# Mutations in a nanobody designed against RuvC

The site on the crossover junction endodeoxyribonuclease RuvC from an Elusimicrobiota bacterium posed a mixed chemical problem: hydrophobic helical side chains lay among charged residues and exposed backbone, whose polar groups are costly to bury without a partner. All structures and outcomes described here were computed rather than measured, and real binding may differ.

Target sequence: MKEISRVLGIDPGLERTGWAIAEKNENSKTALIASGLIETSSALSLQERLDKIYCEIKTLAEKYAPSQAAVEEIYFSKKAVSQRSTTYARGVIILALHRAKIPLSEYNPRTVKSFVSGNGNADKNQMTKAVSLIFSLKEPLTPDDVSDAAAIAFVHLRNSGFAALIEKGKKR

Starting nanobody: QVQLQESGGGLVQAGGSLRLSCAASGNISSIDAIGWYRQAPGKEREFVAAIYTNGGTLYADSVKGRFTISRDNAKNTVYLQMNSLKPEDTAVYYCASPQYGYWGQGTQVTVSS

Computed backbone of the complex, before any changes:
Amino acid sequence: MKEISRVLGIDPGLERTGWAIAEKNENSKTALIASGLIETSSALSLQERLDKIYCEIKTLAEKYAPSQAAVEEIYFSKKAVSQRSTTYARGVIILALHRAKIPLSEYNPRTVKSFVSGNGNADKNQMTKAVSLIFSLKEPLTPDDVSDAAAIAFVHLRNSGFAALIEKGKKR
Amino acid sequence: QVQLQESGGGLVQAGGSLRLSCAASGNISSIDAIGWYRQAPGKEREFVAAIYTNGGTLYADSVKGRFTISRDNAKNTVYLQMNSLKPEDTAVYYCASPQYGYWGQGTQVTVSS
């Protein structure tokens, strides 16, 4: 019996990293256990900002004990500057999860939107509303980094059994 | 497996109303949401509305206030009530849960001016 019970979803960013802890309850419905935002000031050095992100992810892994984590794939675009800072944050997050022995899966942004909202081209308002509907929230998650992290966690929860088996069962 | 079958399409004058029905059969309890999508000639398929298992709804901006999605769980049927129809609403309408690969055959809605 290998049900994924708890997933840490992450929306990486140097200034703001969204995170969410979600799990399936006894009726196979998804539940949002916790969520939040890691913020780093631009007044800090890059090294200090990355250290903070690493430490906070490590603390989340210890506190909530997720069995798996999920992140959005890097989508390379013409905005190279914002992608560079996100890549730094992502690298540190990957390292923290590796040291915590938490397997990581990646999801295409369009796939996340499609699974959550039914619309692969959903805008931020549609995504935030869809996340609230999926988790039966009374108030929308804010800022959108947190909502996006919850969306990523949901996609993994729904596909984690099959996706996790594929990742572990990669042909050797 | 899930099968979806639309009905209720037709020709209507601008300002009129139609109600589309989507009868679902099979194991639909595992589907988080069922939605309506439409495709006008020469255009990409676009999202119209979705209804979630908890009864919550989501609408495209172009149909907000005019269209209402609802469901009758006893009949396994999802409805799209379309009011104040415009010629721009002319399209083939599909009932779907796309991420699971379940699509209906489509029903034509034509709104004449």

Numbering ran sequentially along each chain, not by an antibody scheme. Each mutant was made from, and compared with, the best design so far (the incumbent).

## L58I/Y100L

In the nanobody, CDR2 residue L58 rested against RuvC S117 and K129, while CDR3 residue Y100 contacted and hydrogen-bonded to RuvC R158. When L58I/Y100L was introduced, the prediction was a large impairment. No reliable pose emerged, and neither mutation could be blamed individually.

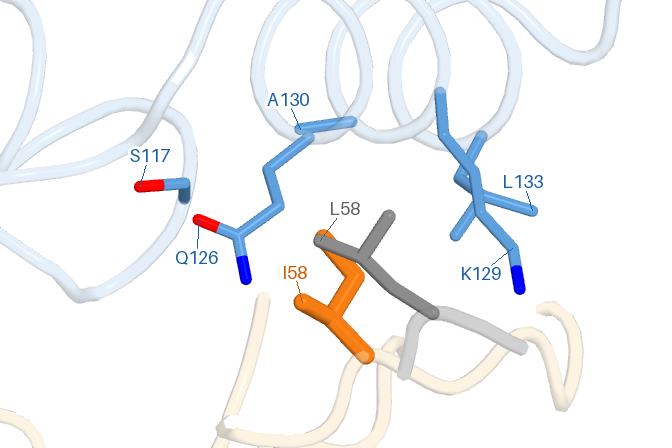
L58I beside RuvC S117, K129 and L133, with the old side chain gray, the new one orange and target residues blue. These views use one predicted model apiece and draw its polar contacts as dashes; the discussion ignores those that don't recur across predictions.

## G56R/T57I

In CDR2, G56 grazed RuvC L133, and the T57 backbone hydrogen-bonded to RuvC K129. With G56R/T57I in place, the binder was predicted to fall far short of the incumbent. Its placement was uncertain. Added bulk, or positive charge near the target lysine, may have interfered.

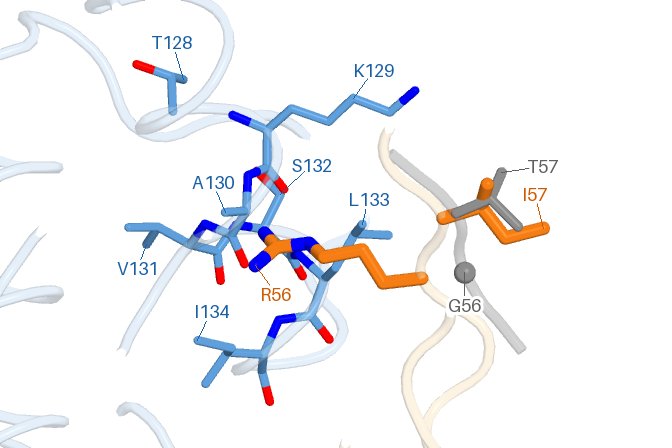
G56R/T57I superimposed on the earlier pose, near RuvC K129 and L133.

## Y52F

Y52 in CDR2 hydrogen-bonded to the RuvC V116 backbone and lay against target L133 and I134. The Y52F mutant was expected to bind far less strongly than the incumbent. It had no dependable pose. Since only the hydroxyl was removed, its hydrogen bond probably anchored the ring.

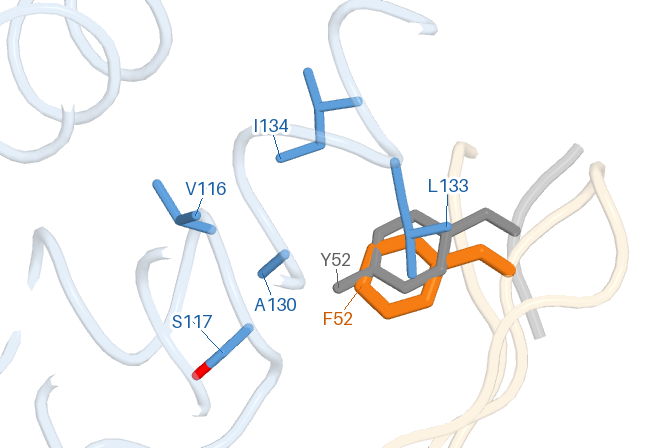
Y52F beside RuvC V116, L133 and I134.

## L58R

L58R replaced the CDR2 leucine lying against RuvC S117 and K129. The computed verdict was a large loss. No binding mode was resolved; a long cationic side chain plausibly suited neither the close packing nor the neighboring target lysine.

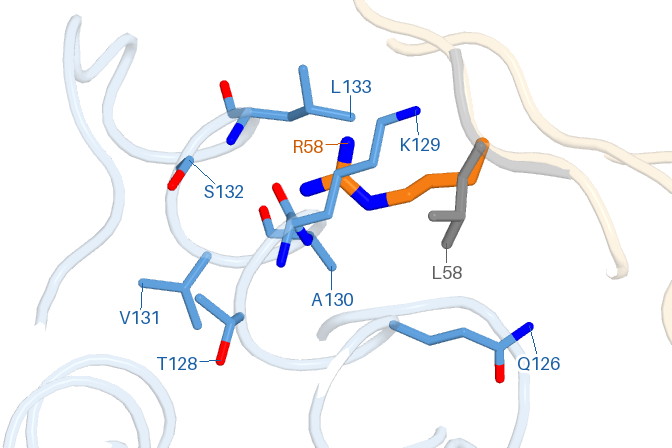
L58R superimposed on the earlier pose, near RuvC Q126, K129 and L133.

## T53S/Y100G

T53 in CDR2 had no persistent target contact, whereas Y100 engaged RuvC R158. T53S/Y100G was predicted to be an improved binder and became the incumbent. Neither new residue contacted the target consistently, but binder L58 gained packing against RuvC A130, and binder P98 against RuvC G118. Removing the ring may have let the nanobody settle closer, although the mutations were not made separately.

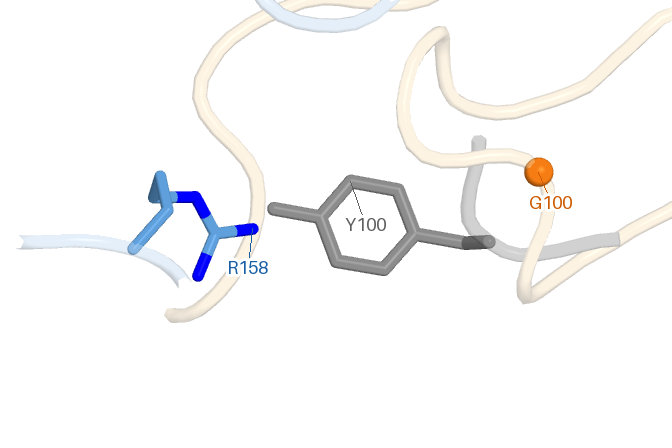
Y100G beside RuvC R158.

## P98I

P98 in CDR3 sat against RuvC G118. Introducing P98I brought a large predicted improvement, and it was retained. Isoleucine kept that contact, while a hydrogen bond from the binder S30 backbone to RuvC R158 disappeared. These contacts did not explain the gain; a freer backbone or better nonpolar coverage of the target loop may have contributed.

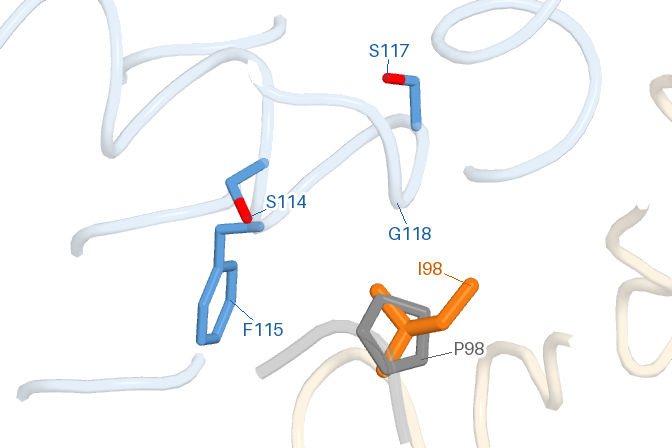
P98I beside RuvC F115, S117 and G118.

## Y52K/S53R

Binder Y52 bonded to the RuvC V116 backbone and covered target A130, L133 and I134, while neighboring S53 only brushed RuvC K29. With Y52K/S53R, the modelled binder greatly underperformed the incumbent. It could not be placed reliably, consistent with loss of the tyrosine anchor, though the added charges may also have mattered.

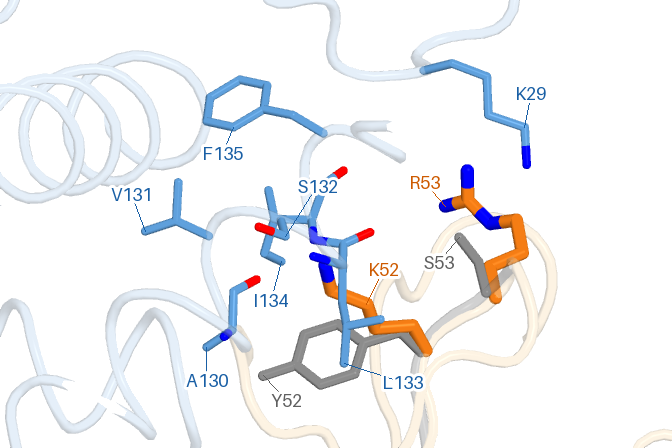
Y52K/S53R superimposed on the earlier pose, near RuvC K29, L133 and I134.

## G100F

G100 in CDR3 made no lasting target contact. The G100F mutant was predicted to bind much more weakly than the incumbent. Phenylalanine did pack against RuvC R158, so an added contact was not necessarily a benefit. The loop probably profited from glycine's small size or flexibility.

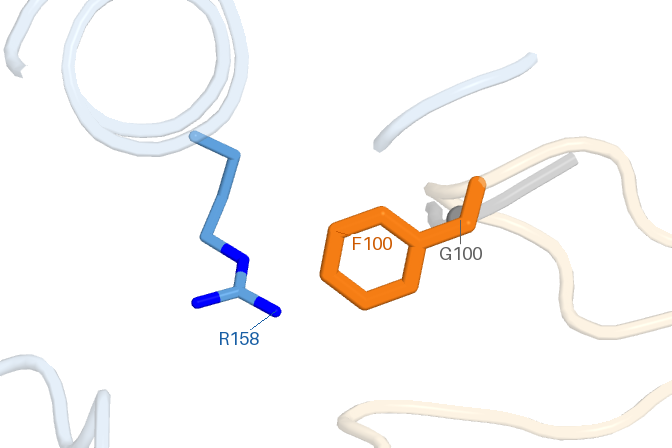
G100F beside RuvC R158.

## S29P/N54D

S29 in CDR1 lacked a regular target partner; N54 in CDR2 hydrogen-bonded to RuvC S136 and the target L133 backbone. The computed verdict on S29P/N54D was a large loss. The pose was unresolved. Aspartate lacks the amide that can donate to a backbone carbonyl, but proline might also have distorted CDR1.

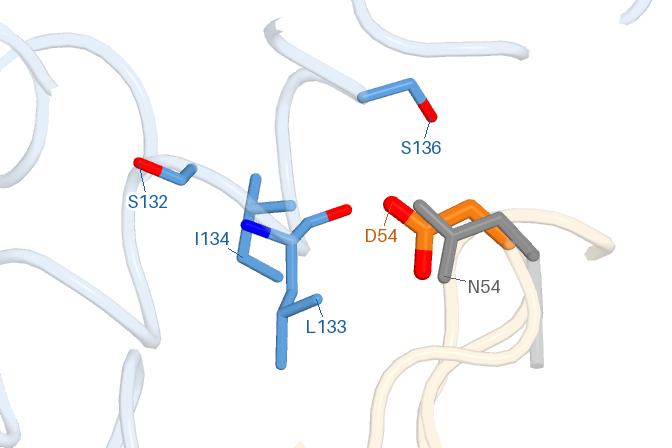
N54D superimposed on the earlier pose, near RuvC L133 and S136.

## G56N

G56N added a side chain where CDR2 skimmed RuvC L133. The prediction was a severely impaired binder. Asparagine hydrogen-bonded to the RuvC G118 backbone, but in a different pose, suggesting that the original arrangement needed glycine's compactness or backbone geometry.

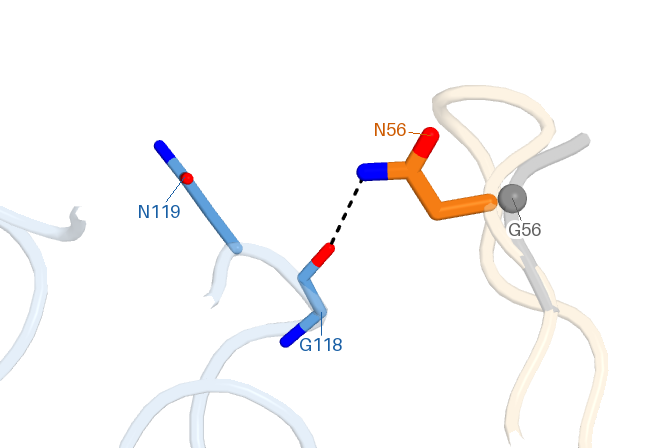
G56N near RuvC G118 and N119, with the old binder superimposed on the new pose.

## Y59F

Y59 in CDR2 hydrogen-bonded through its backbone to RuvC Q126. When Y59F was introduced, predicted binding was essentially unchanged, and the incumbent kept its tyrosine. The bond persisted, as expected for an interaction that did not involve the hydroxyl.

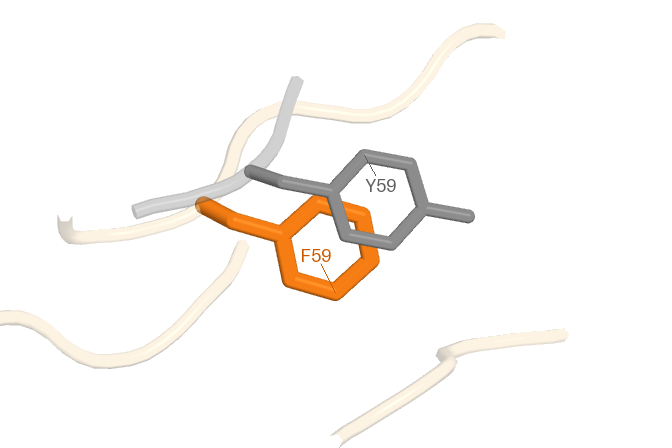
Y59F, with no target residue near enough to be drawn.

## A50T

A50 in CDR2 made only marginal contact with RuvC S117. With A50T in place, the binder was predicted to outperform the incumbent, and the mutation was carried forward. Threonine hydrogen-bonded to the target S117 backbone, and binder I98 gained packing against RuvC F115. A short polar side chain apparently satisfied a backbone group that alanine could not.

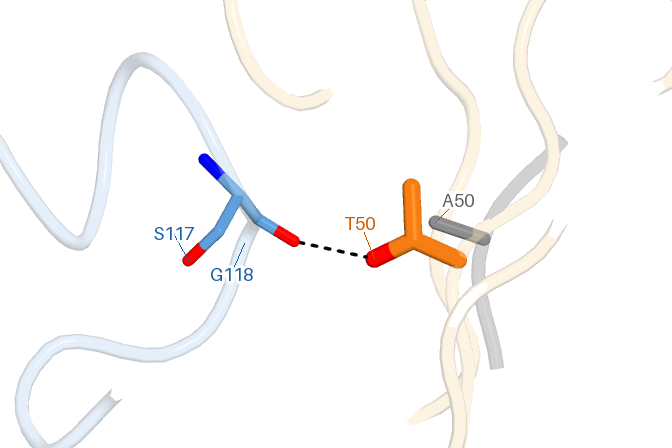
A50T beside RuvC S117 and G118.

## Y52R/L58A

Binder Y52 bonded to the RuvC V116 backbone and, together with L58, covered target S117, K129, A130, L133 and I134. The Y52R/L58A mutant was expected to bind far less strongly than the incumbent. No credible pose remained, probably because the paired mutations stripped away much of the hydrophobic contact surface.

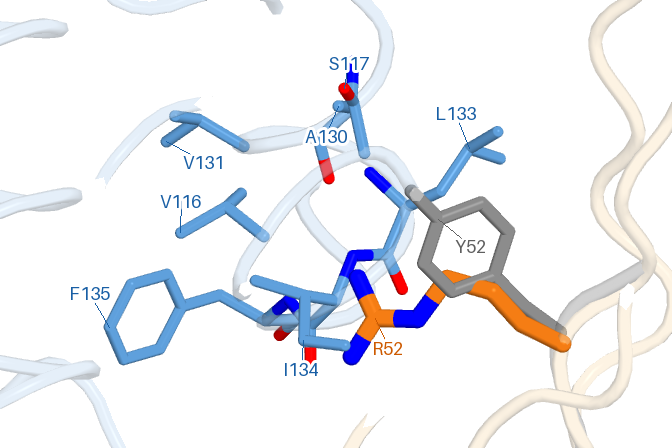
Y52R superimposed on the earlier pose, near RuvC V116, L133 and I134.

## N54L/L58V

Binder N54 bonded to RuvC L133 and S136, while L58 nestled among target S117, K129, A130 and L133. For N54L/L58V, the computed verdict was a large loss. L54 merely grazed RuvC S136, and V58 met RuvC Q126 instead of the former partners. Lost hydrogen bonds and shorter reach were both plausible causes.

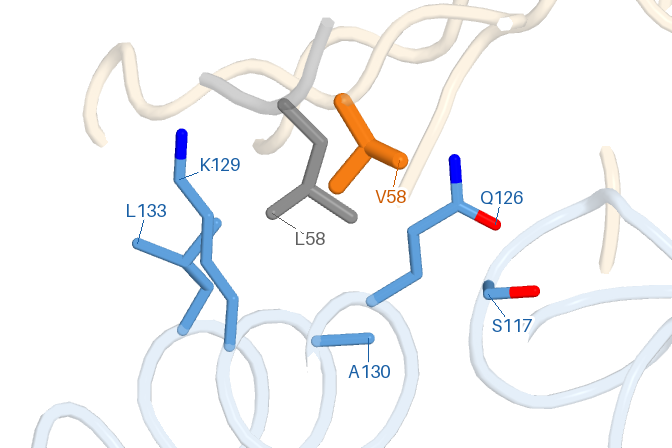
L58V beside RuvC S117, Q126, K129, A130 and L133.

## T50G

T50G removed the CDR2 side chain bonded to the RuvC S117 backbone. The mutant was predicted to be an impaired binder, so threonine stayed. Glycine held no stable contact, binder I98 shifted from RuvC F115 to S117, and framework D61 approached the like-charged RuvC D123. Threonine thus seemed to help position the wider interface.

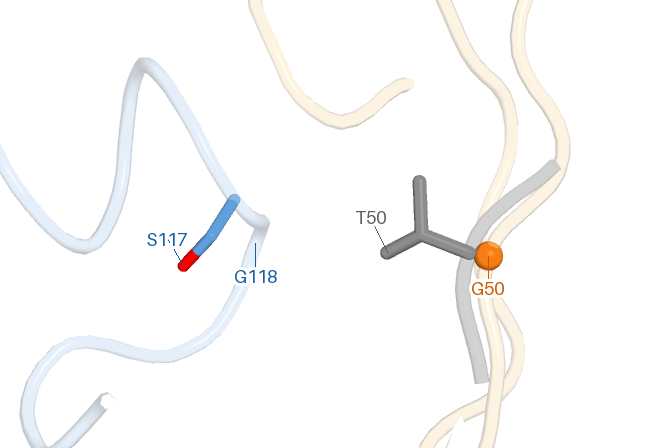
T50G beside RuvC S117 and G118.

## A50T/T53S/P98I/Y100G

The best design combined these mutations and was predicted to be far better than the starting nanobody, with a confidently modelled interface.

Final sequence: QVQLQESGGGLVQAGGSLRLSCAASGNISSIDAIGWYRQAPGKEREFVATIYSNGGTLYADSVKGRFTISRDNAKNTVYLQMNSLKPEDTAVYYCASIQGGYWGQGTQVTVSS

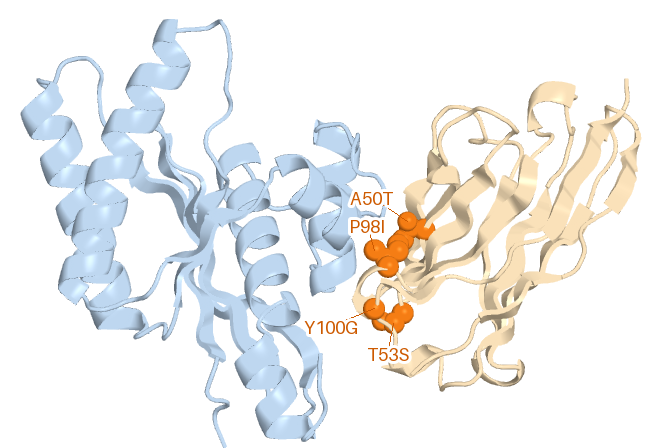
The final complex, with RuvC pale blue, the nanobody pale orange and side chains differing from the start as orange spheres.

Overall, the predictions favored hydrogen bonds to the RuvC backbone, surrounded by close nonpolar packing. In CDR2, this meant a small hydroxyl-bearing residue at 50 for target S117, tyrosine at 52 for target V116, and probably an amide at 54 for target L133 and S136. Leucine at binder position 58 was preferred against the helical surface, and isoleucine at 98 against target F115 and G118.

Several contacts were never tested by mutation: binder D32 formed a salt bridge with RuvC R158, framework Y37 and F47 covered the target G118–N119 loop, and binder Q99 engaged RuvC F115 and F154.

The predictions disfavored replacing binder Y52, even with phenylalanine, and enlarging G56 or G100. Every mutant altering N54 or L58 also fared poorly, although only L58R isolated such a change.